Side-chain changes in a nanobody against an Escherichia coli DUF977 family protein

This site on the Escherichia coli DUF977 family protein posed a problem of mixed chemistry. Its helices and loops set aromatic and aliphatic side chains among polar and charged ones, so a binder had to cover nonpolar surface while satisfying nearby hydrogen-bonding groups. All structures and outcomes described here were computed, and none was measured.

Target sequence: MGAIYTEEQRERLQRHIVDLVRKNGRMTMPQLASTTYASHDSIRRYLKMLVSQGEVYVVSGKGVFLSEGVYREWLASSARKARVIRKTSTKNRVKPEHNRNRLI

Starting nanobody sequence: QVQLVESGGGLVQAGGSLRLSCTASGRTSDIYGIAWFRQAPGKERDRVSAIILEIDVTWYHDSVKGRFTISRDNAKNTVYLQMNSLKPEDTAVYYCAAADPSNLGEPDPYAYWGQGTQVTVSS

This is the structural model for those sequences.
Amino acid sequence: MGAIYTEEQRERLQRHIVDLVRKNGRMTMPQLASTTYASHDSIRRYLKMLVSQGEVYVVSGKGVFLSEGVYREWLASSARKARVIRKTSTKNRVKPEHNRNRLI
Amino acid sequence: QVQLVESGGGLVQAGGSLRLSCTASGRTSDIYGIAWFRQAPGKERDRVSAIILEIDVTWYHDSVKGRFTISRDNAKNTVYLQMNSLKPEDTAVYYCAAADPSNLGEPDPYAYWGQGTQVTVSS
Repeated sequence: MGAIYTEEQRERLQRHIVDLVRKNGRMTMPQLASTTYASHDSIRRYLKMLVSQGEVYVVSGKGVFLSEGVYREWLASSARKARVIRKTSTKNRVKPEHNRNRLI
Repeated sequence: QVQLVESGGGLVQAGGSLRLSCTASGRTSDIYGIAWFRQAPGKERDRVSAIILEIDVTWYHDSVKGRFTISRDNAKNTVYLQMNSLKPEDTAVYYCAAADPSNLGEPDPYAYWGQGTQVTVSS
């Protein structure tokens, strides 16, 4: 179910999306949909606008970041965590802690 | 932390109305949003409506859209659920729950729950 929003409400949602990405470092499409209650189609439209304005950086399959630089830092961090997980999984088969700021 | 107290439940005839209130106390500046859930006997707890407090964006489950309205009173730290055109199927314990901003990436962001208020709709 989608909501019909005024231009003012759409602007508030778009700014809110930027704030969520800023606070969390990375947001995925499912996370944005669940936290804003907006449809995937609406989120896609808002992200298009935000990208054109230079407010966010979107990587298909990886998520939404504030910038390419933030995305590259996230990539590097993910690679370090993957190497740590490989070391710990050879010692103990405990599921690694993949929290916020990881691939979904 | 945050405490939530529901009120306004009761017995009403089908077609009638009730207004539920959820009053928050404690660290209320740390609440991202408030949702209403309901649970009928033998059923799973389902989210009925929700509001993002900072921007007043609302959400409604399809089964209540057009009949229920979520709103808030900032001065009273209170969120309301106005329930109109009530049906026997709306009979349940209604809970308010608060989403913690630190939990927004988790499957269940709702960290604080009220005790629940019974709503019974007679046919």

Numbering runs sequentially along each chain, without an antibody scheme. Initially, binder Y32 in CDR1 hydrogen-bonded to target H16 and the T35 backbone. In CDR2, A50, I52 and W59 lay against target Y37, while I55 and V57 covered target Y5, R12, L13 and H16. CDR3 residue L104 met target T35. Each step changed the binder and was compared with the best design so far.

The first step, G105S in CDR3, decreased predicted affinity. Glycine and serine both only grazed target Q31, so the contacts did not explain the loss.

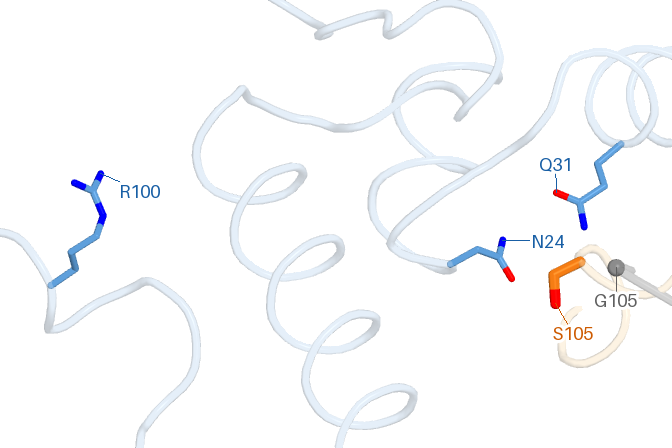
G105S is shown with target N24, Q31 and R100, the old side chain in gray, the new one in orange and target residues in blue. Each close-up shows one of several predicted models, with close polar atoms joined by dashes; a bond that most other predictions lack is treated as absent in the text.

With G33S in CDR1, the modelled interaction became much stronger. Glycine had made no lasting contact, whereas serine rested against target Y37 and hydrogen-bonded to it, and binder Y110 also gained a hydrogen bond to Y37. A small hydroxyl side chain apparently suited the tyrosine's polar tip. This became the best design so far.

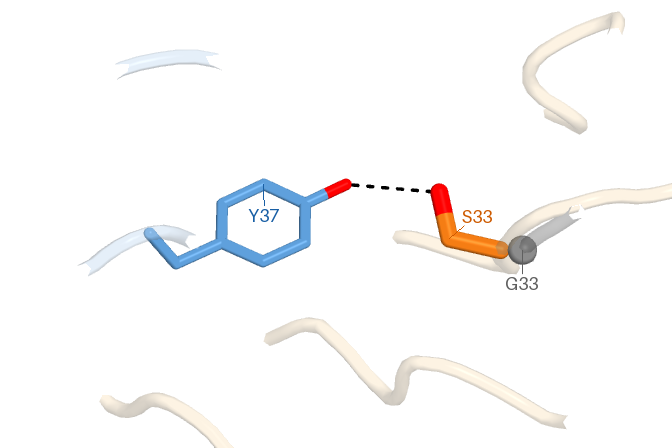
G33S is shown with target Y37.

I52V in CDR2 decreased predicted affinity sharply. Isoleucine had lain against target T36 and Y37, and with valine the binder could not be placed reliably. Valine is only one carbon smaller, suggesting that this contact needed isoleucine's reach.

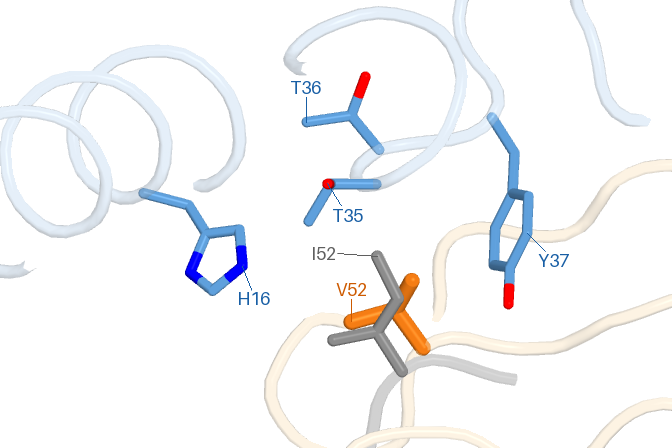
I52V is shown with target H16, T35, T36 and Y37.

W59S in CDR2 left predicted affinity essentially unchanged. The binder shifted, and serine touched target Y37 as tryptophan had, so the large ring seemed dispensable. The change was not kept.

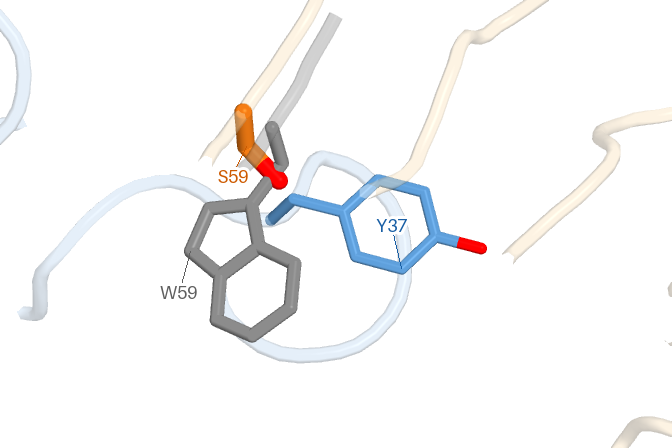
W59S is shown with target Y37.

S33G+A99S made the modelled interaction much weaker. The hydrogen bonds from binder S33 and Y110 to target Y37 disappeared, while CDR3 position 99 made no lasting contact with either residue. The binder moved, losing the I55 backbone bond to target R12 and the V57 contact with target L13. Undoing the earlier gain at 33 was the likely cause, although A99S may have contributed.

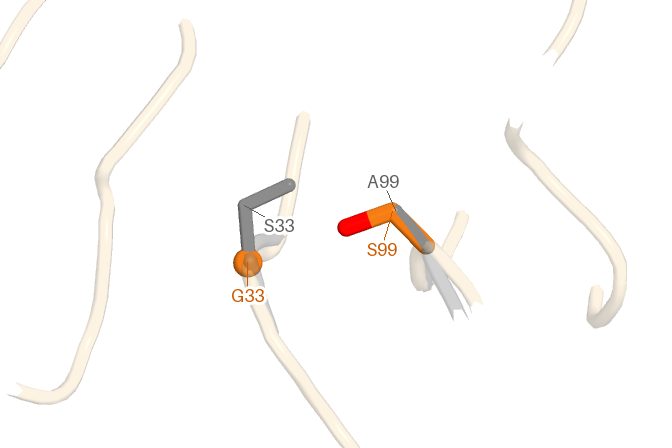
S33G+A99S is shown with the old binder laid onto the new pose and no target residue close enough to draw.

Predicted affinity fell steeply with A50I in CDR2. Isoleucine still touched target Y37, but binder R47 and W59 no longer did, and the G105 backbone lost its hydrogen bond to target Q31. The added bulk probably crowded neighbouring residues away from the tyrosine.

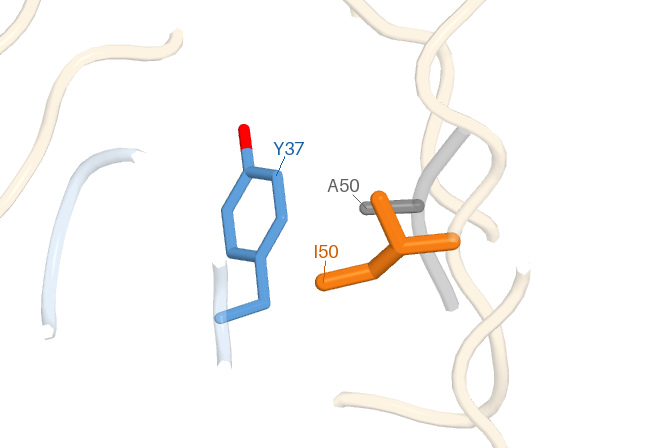
A50I is shown with target Y37.

T58I+L104V greatly weakened the modelled interaction. Isoleucine at CDR2 position 58 brushed target G2 as well as Y5, and valine kept leucine's contact with target T35. The binder's G105 backbone gained a hydrogen bond to T35, but V57 left target L13 and Y110 lost its bond to target Y37. Either change could have been responsible.

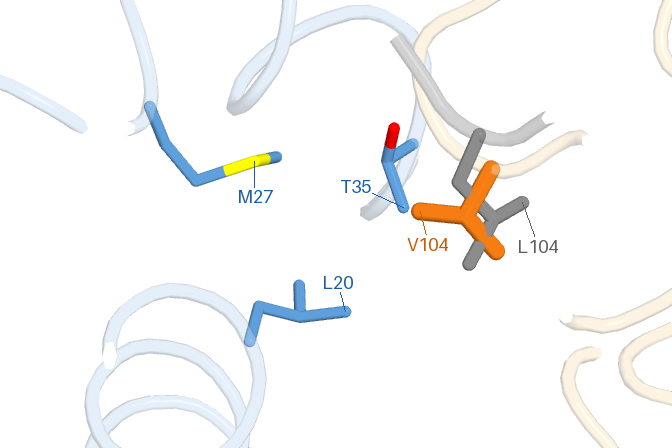
L104V is shown with target L20, M27 and T35.

Y32H+S33E brought a large decrease in predicted affinity. No reliable binding arrangement emerged to replace the CDR1 hydrogen bonds to target H16, T35 and Y37. Histidine may have been too short, or glutamate too long and costly to bury, but the two effects were not separated.

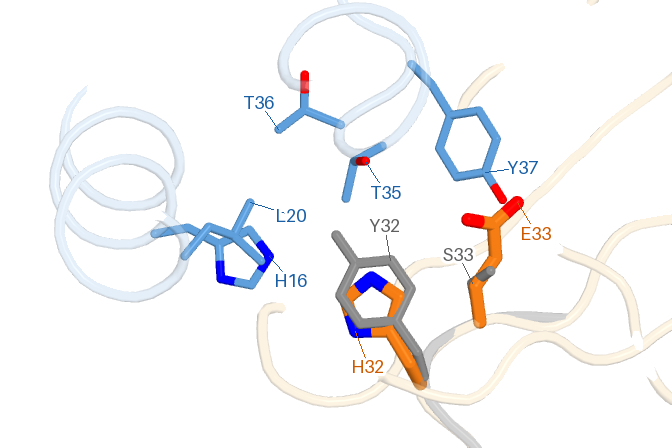
Y32H+S33E is shown laid onto the earlier design's pose, with target H16, L20, T35, T36 and Y37.

After I52F+G105D, the modelled interaction was far weaker and the binder's placement uncertain. Previously, I52 had met target T36 and Y37, and the G105 backbone had bonded to target Q31. Either a rigid ring in the close-fitting site at 52 or a new charge at 105 might have disrupted these contacts.

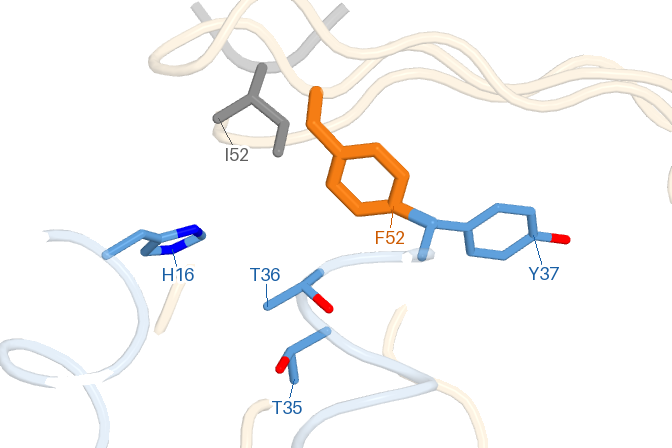
I52F is shown with target H16, T35, T36 and Y37.

S33T+T58Q lowered predicted affinity substantially. Threonine kept the hydrogen bond to target Y37 but lost serine's close packing, and the binder's G105 backbone let go of target Q31. New hydrogen bonds, from Q58 to target Q9 and from the binder's D56 backbone to target R12, did not compensate. Threonine's extra methyl may have fitted poorly, though it was not tested alone.

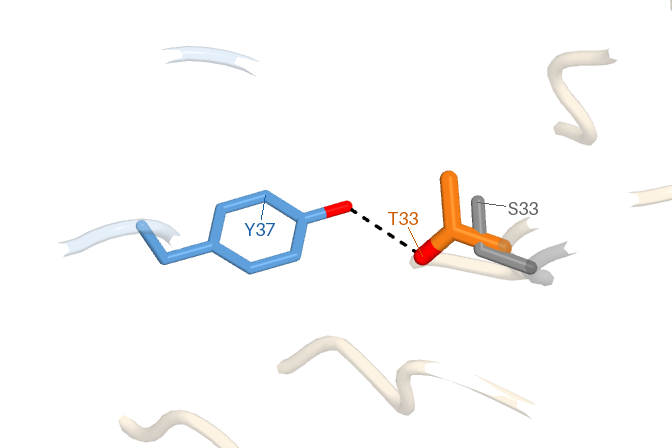
S33T is shown with target Y37.

The modelled interaction weakened greatly with Y32F+S33I, and no dependable complex was obtained. Together the changes removed the hydroxyls available for bonding to target H16, T35 and Y37. This suggested that nonpolar contact alone did not suit this part of the site.

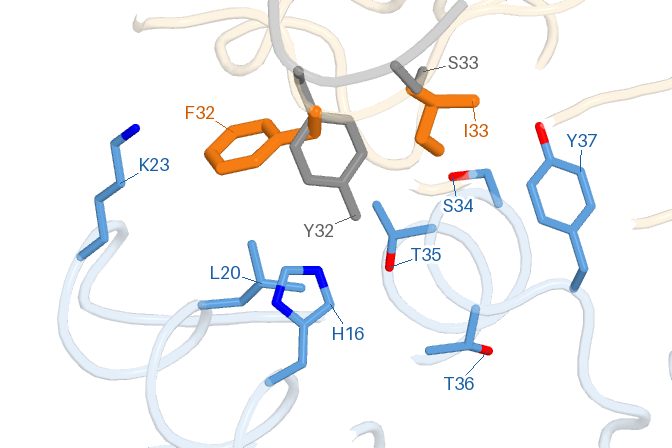
Y32F+S33I is shown with target H16, L20, T35, T36 and Y37.

A50W+D56F, both in CDR2, caused a steep drop in predicted affinity. Alanine had sat against target Y37 and aspartate had only skimmed target R12, while the variant had no trustworthy placement. Crowding at 50 was plausible, but a contribution from D56F could not be excluded.

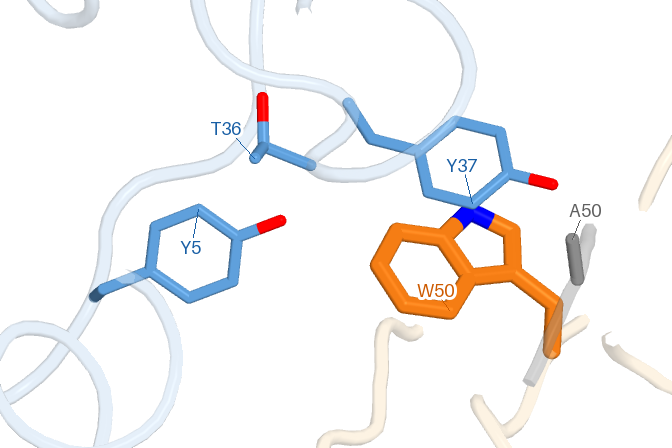
A50W is shown with target Y5, T36 and Y37.

A50Y also made the modelled interaction much weaker. Tyrosine touched target Y37 and added a hydrogen bond to target Y5, but the binder shifted. Its I52 left target T36, W59 left Y37, and the G105 backbone lost target Q31. As with isoleucine, a larger residue at 50 seemed to cost the surrounding contacts.

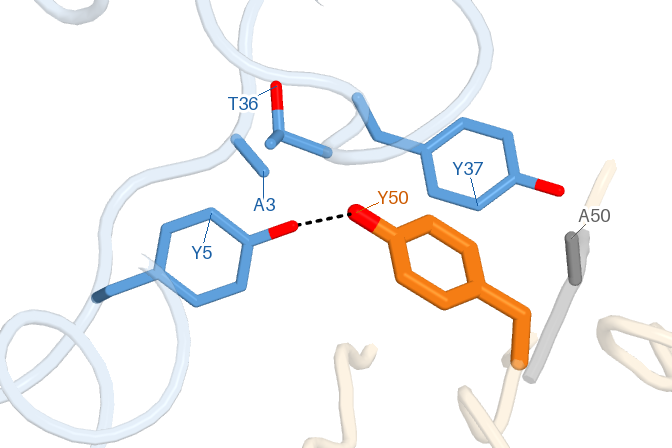
A50Y is shown with target A3, Y5, T36 and Y37.

A99V+G105L in CDR3 increased predicted affinity. Valine came lightly against target Y37, where alanine had made no lasting contact. Leucine traded glycine's backbone bond to target Q31 for packing against N24, M27 and Q31. Covering the nonpolar methionine plausibly helped, although neither change was isolated. Both were carried forward.

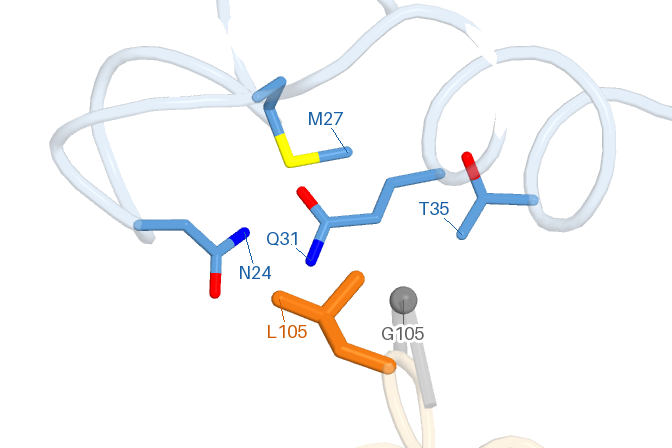
G105L is shown with target N24, M27, Q31 and T35.

With Y32F+I52V, predicted affinity decreased greatly and the binding arrangement became unreliable. The pair removed the hydroxyl facing target H16 and T35 and shortened the side chain against target T36 and Y37. Since I52V alone had already been heavily disfavoured, this step revealed little about Y32F.

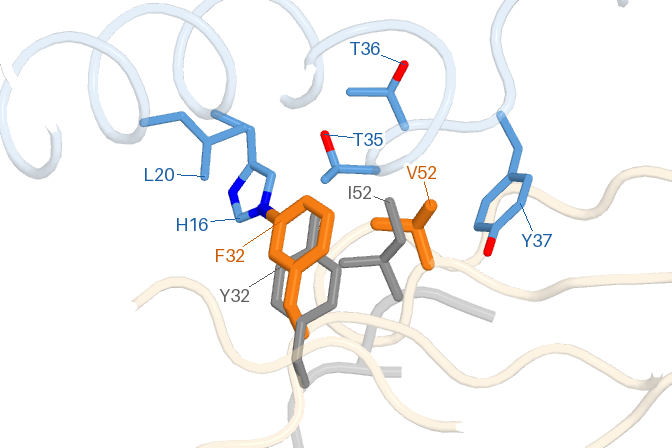
Y32F+I52V is shown with target H16, L20, T35, T36 and Y37.

V57I+T58A in CDR2 strengthened the modelled interaction. Isoleucine kept valine's contact with target Y5 and also reached Q9. Where threonine had only grazed Y5, the alanine backbone hydrogen-bonded to it. Together they may have seated this stretch more closely, despite bringing binder E54 near the like-charged target D19. The pair entered the best design so far.

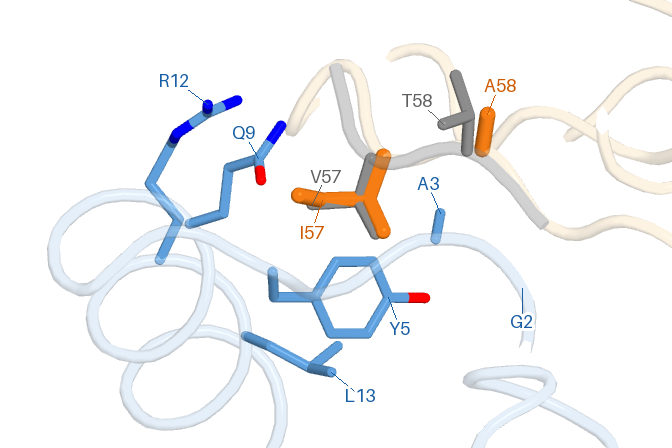
V57I+T58A is shown with target G2, A3, Y5, Q9, R12 and L13.

Y32I produced a large fall in predicted affinity. Tyrosine had both covered and hydrogen-bonded to target H16 and T35, whereas isoleucine made no lasting contact. Binder I52 gained contact with H16 without making up the loss. Position 32 probably needed tyrosine's combination of reach, ring and hydroxyl.

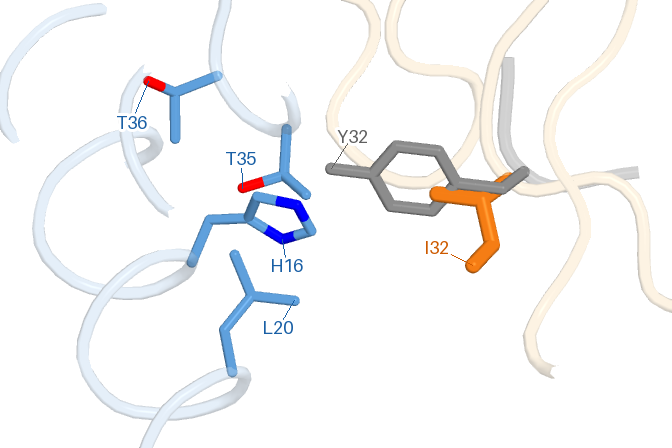
Y32I is shown with target H16, L20, T35 and T36.

The best design overall carried G33S+V57I+T58A+A99V+G105L. Its predicted affinity was much higher than that of the starting nanobody, and its interface was modelled with confidence.

Final nanobody sequence: QVQLVESGGGLVQAGGSLRLSCTASGRTSDIYSIAWFRQAPGKERDRVSAIILEIDIAWYHDSVKGRFTISRDNAKNTVYLQMNSLKPEDTAVYYCAAVDPSNLLEPDPYAYWGQGTQVTVSS

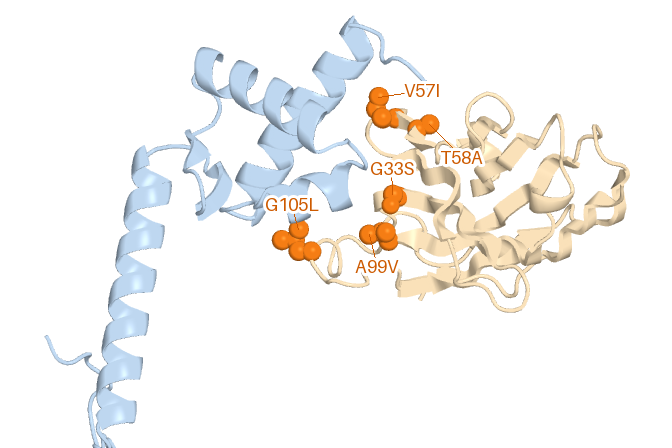
The final complex is shown with the target in pale blue, the binder in pale orange and side chains differing from the start as orange spheres.

The predictions favoured a binder fitted closely around target Y37, with a small serine at 33 and Y110 supplying hydrogen bonds, alanine at 50 leaving room, and isoleucine at 52 spanning T36 and Y37. The ring at 59 appeared optional. Target H16 and T35 were best served by tyrosine at binder position 32. At the edges, the favoured changes came as pairs: V99 with a leucine at 105 covering target N24, M27 and Q31, and I57 with a small A58 along target Y5 and Q9.

The predictions argued against enlarging residue 50, shortening residue 52, replacing Y32 with isoleucine or placing serine at 105. Every replacement of S33 also fared poorly, though always alongside another change. New hydrogen bonds were not favoured when they came at the expense of the fit around target Y37.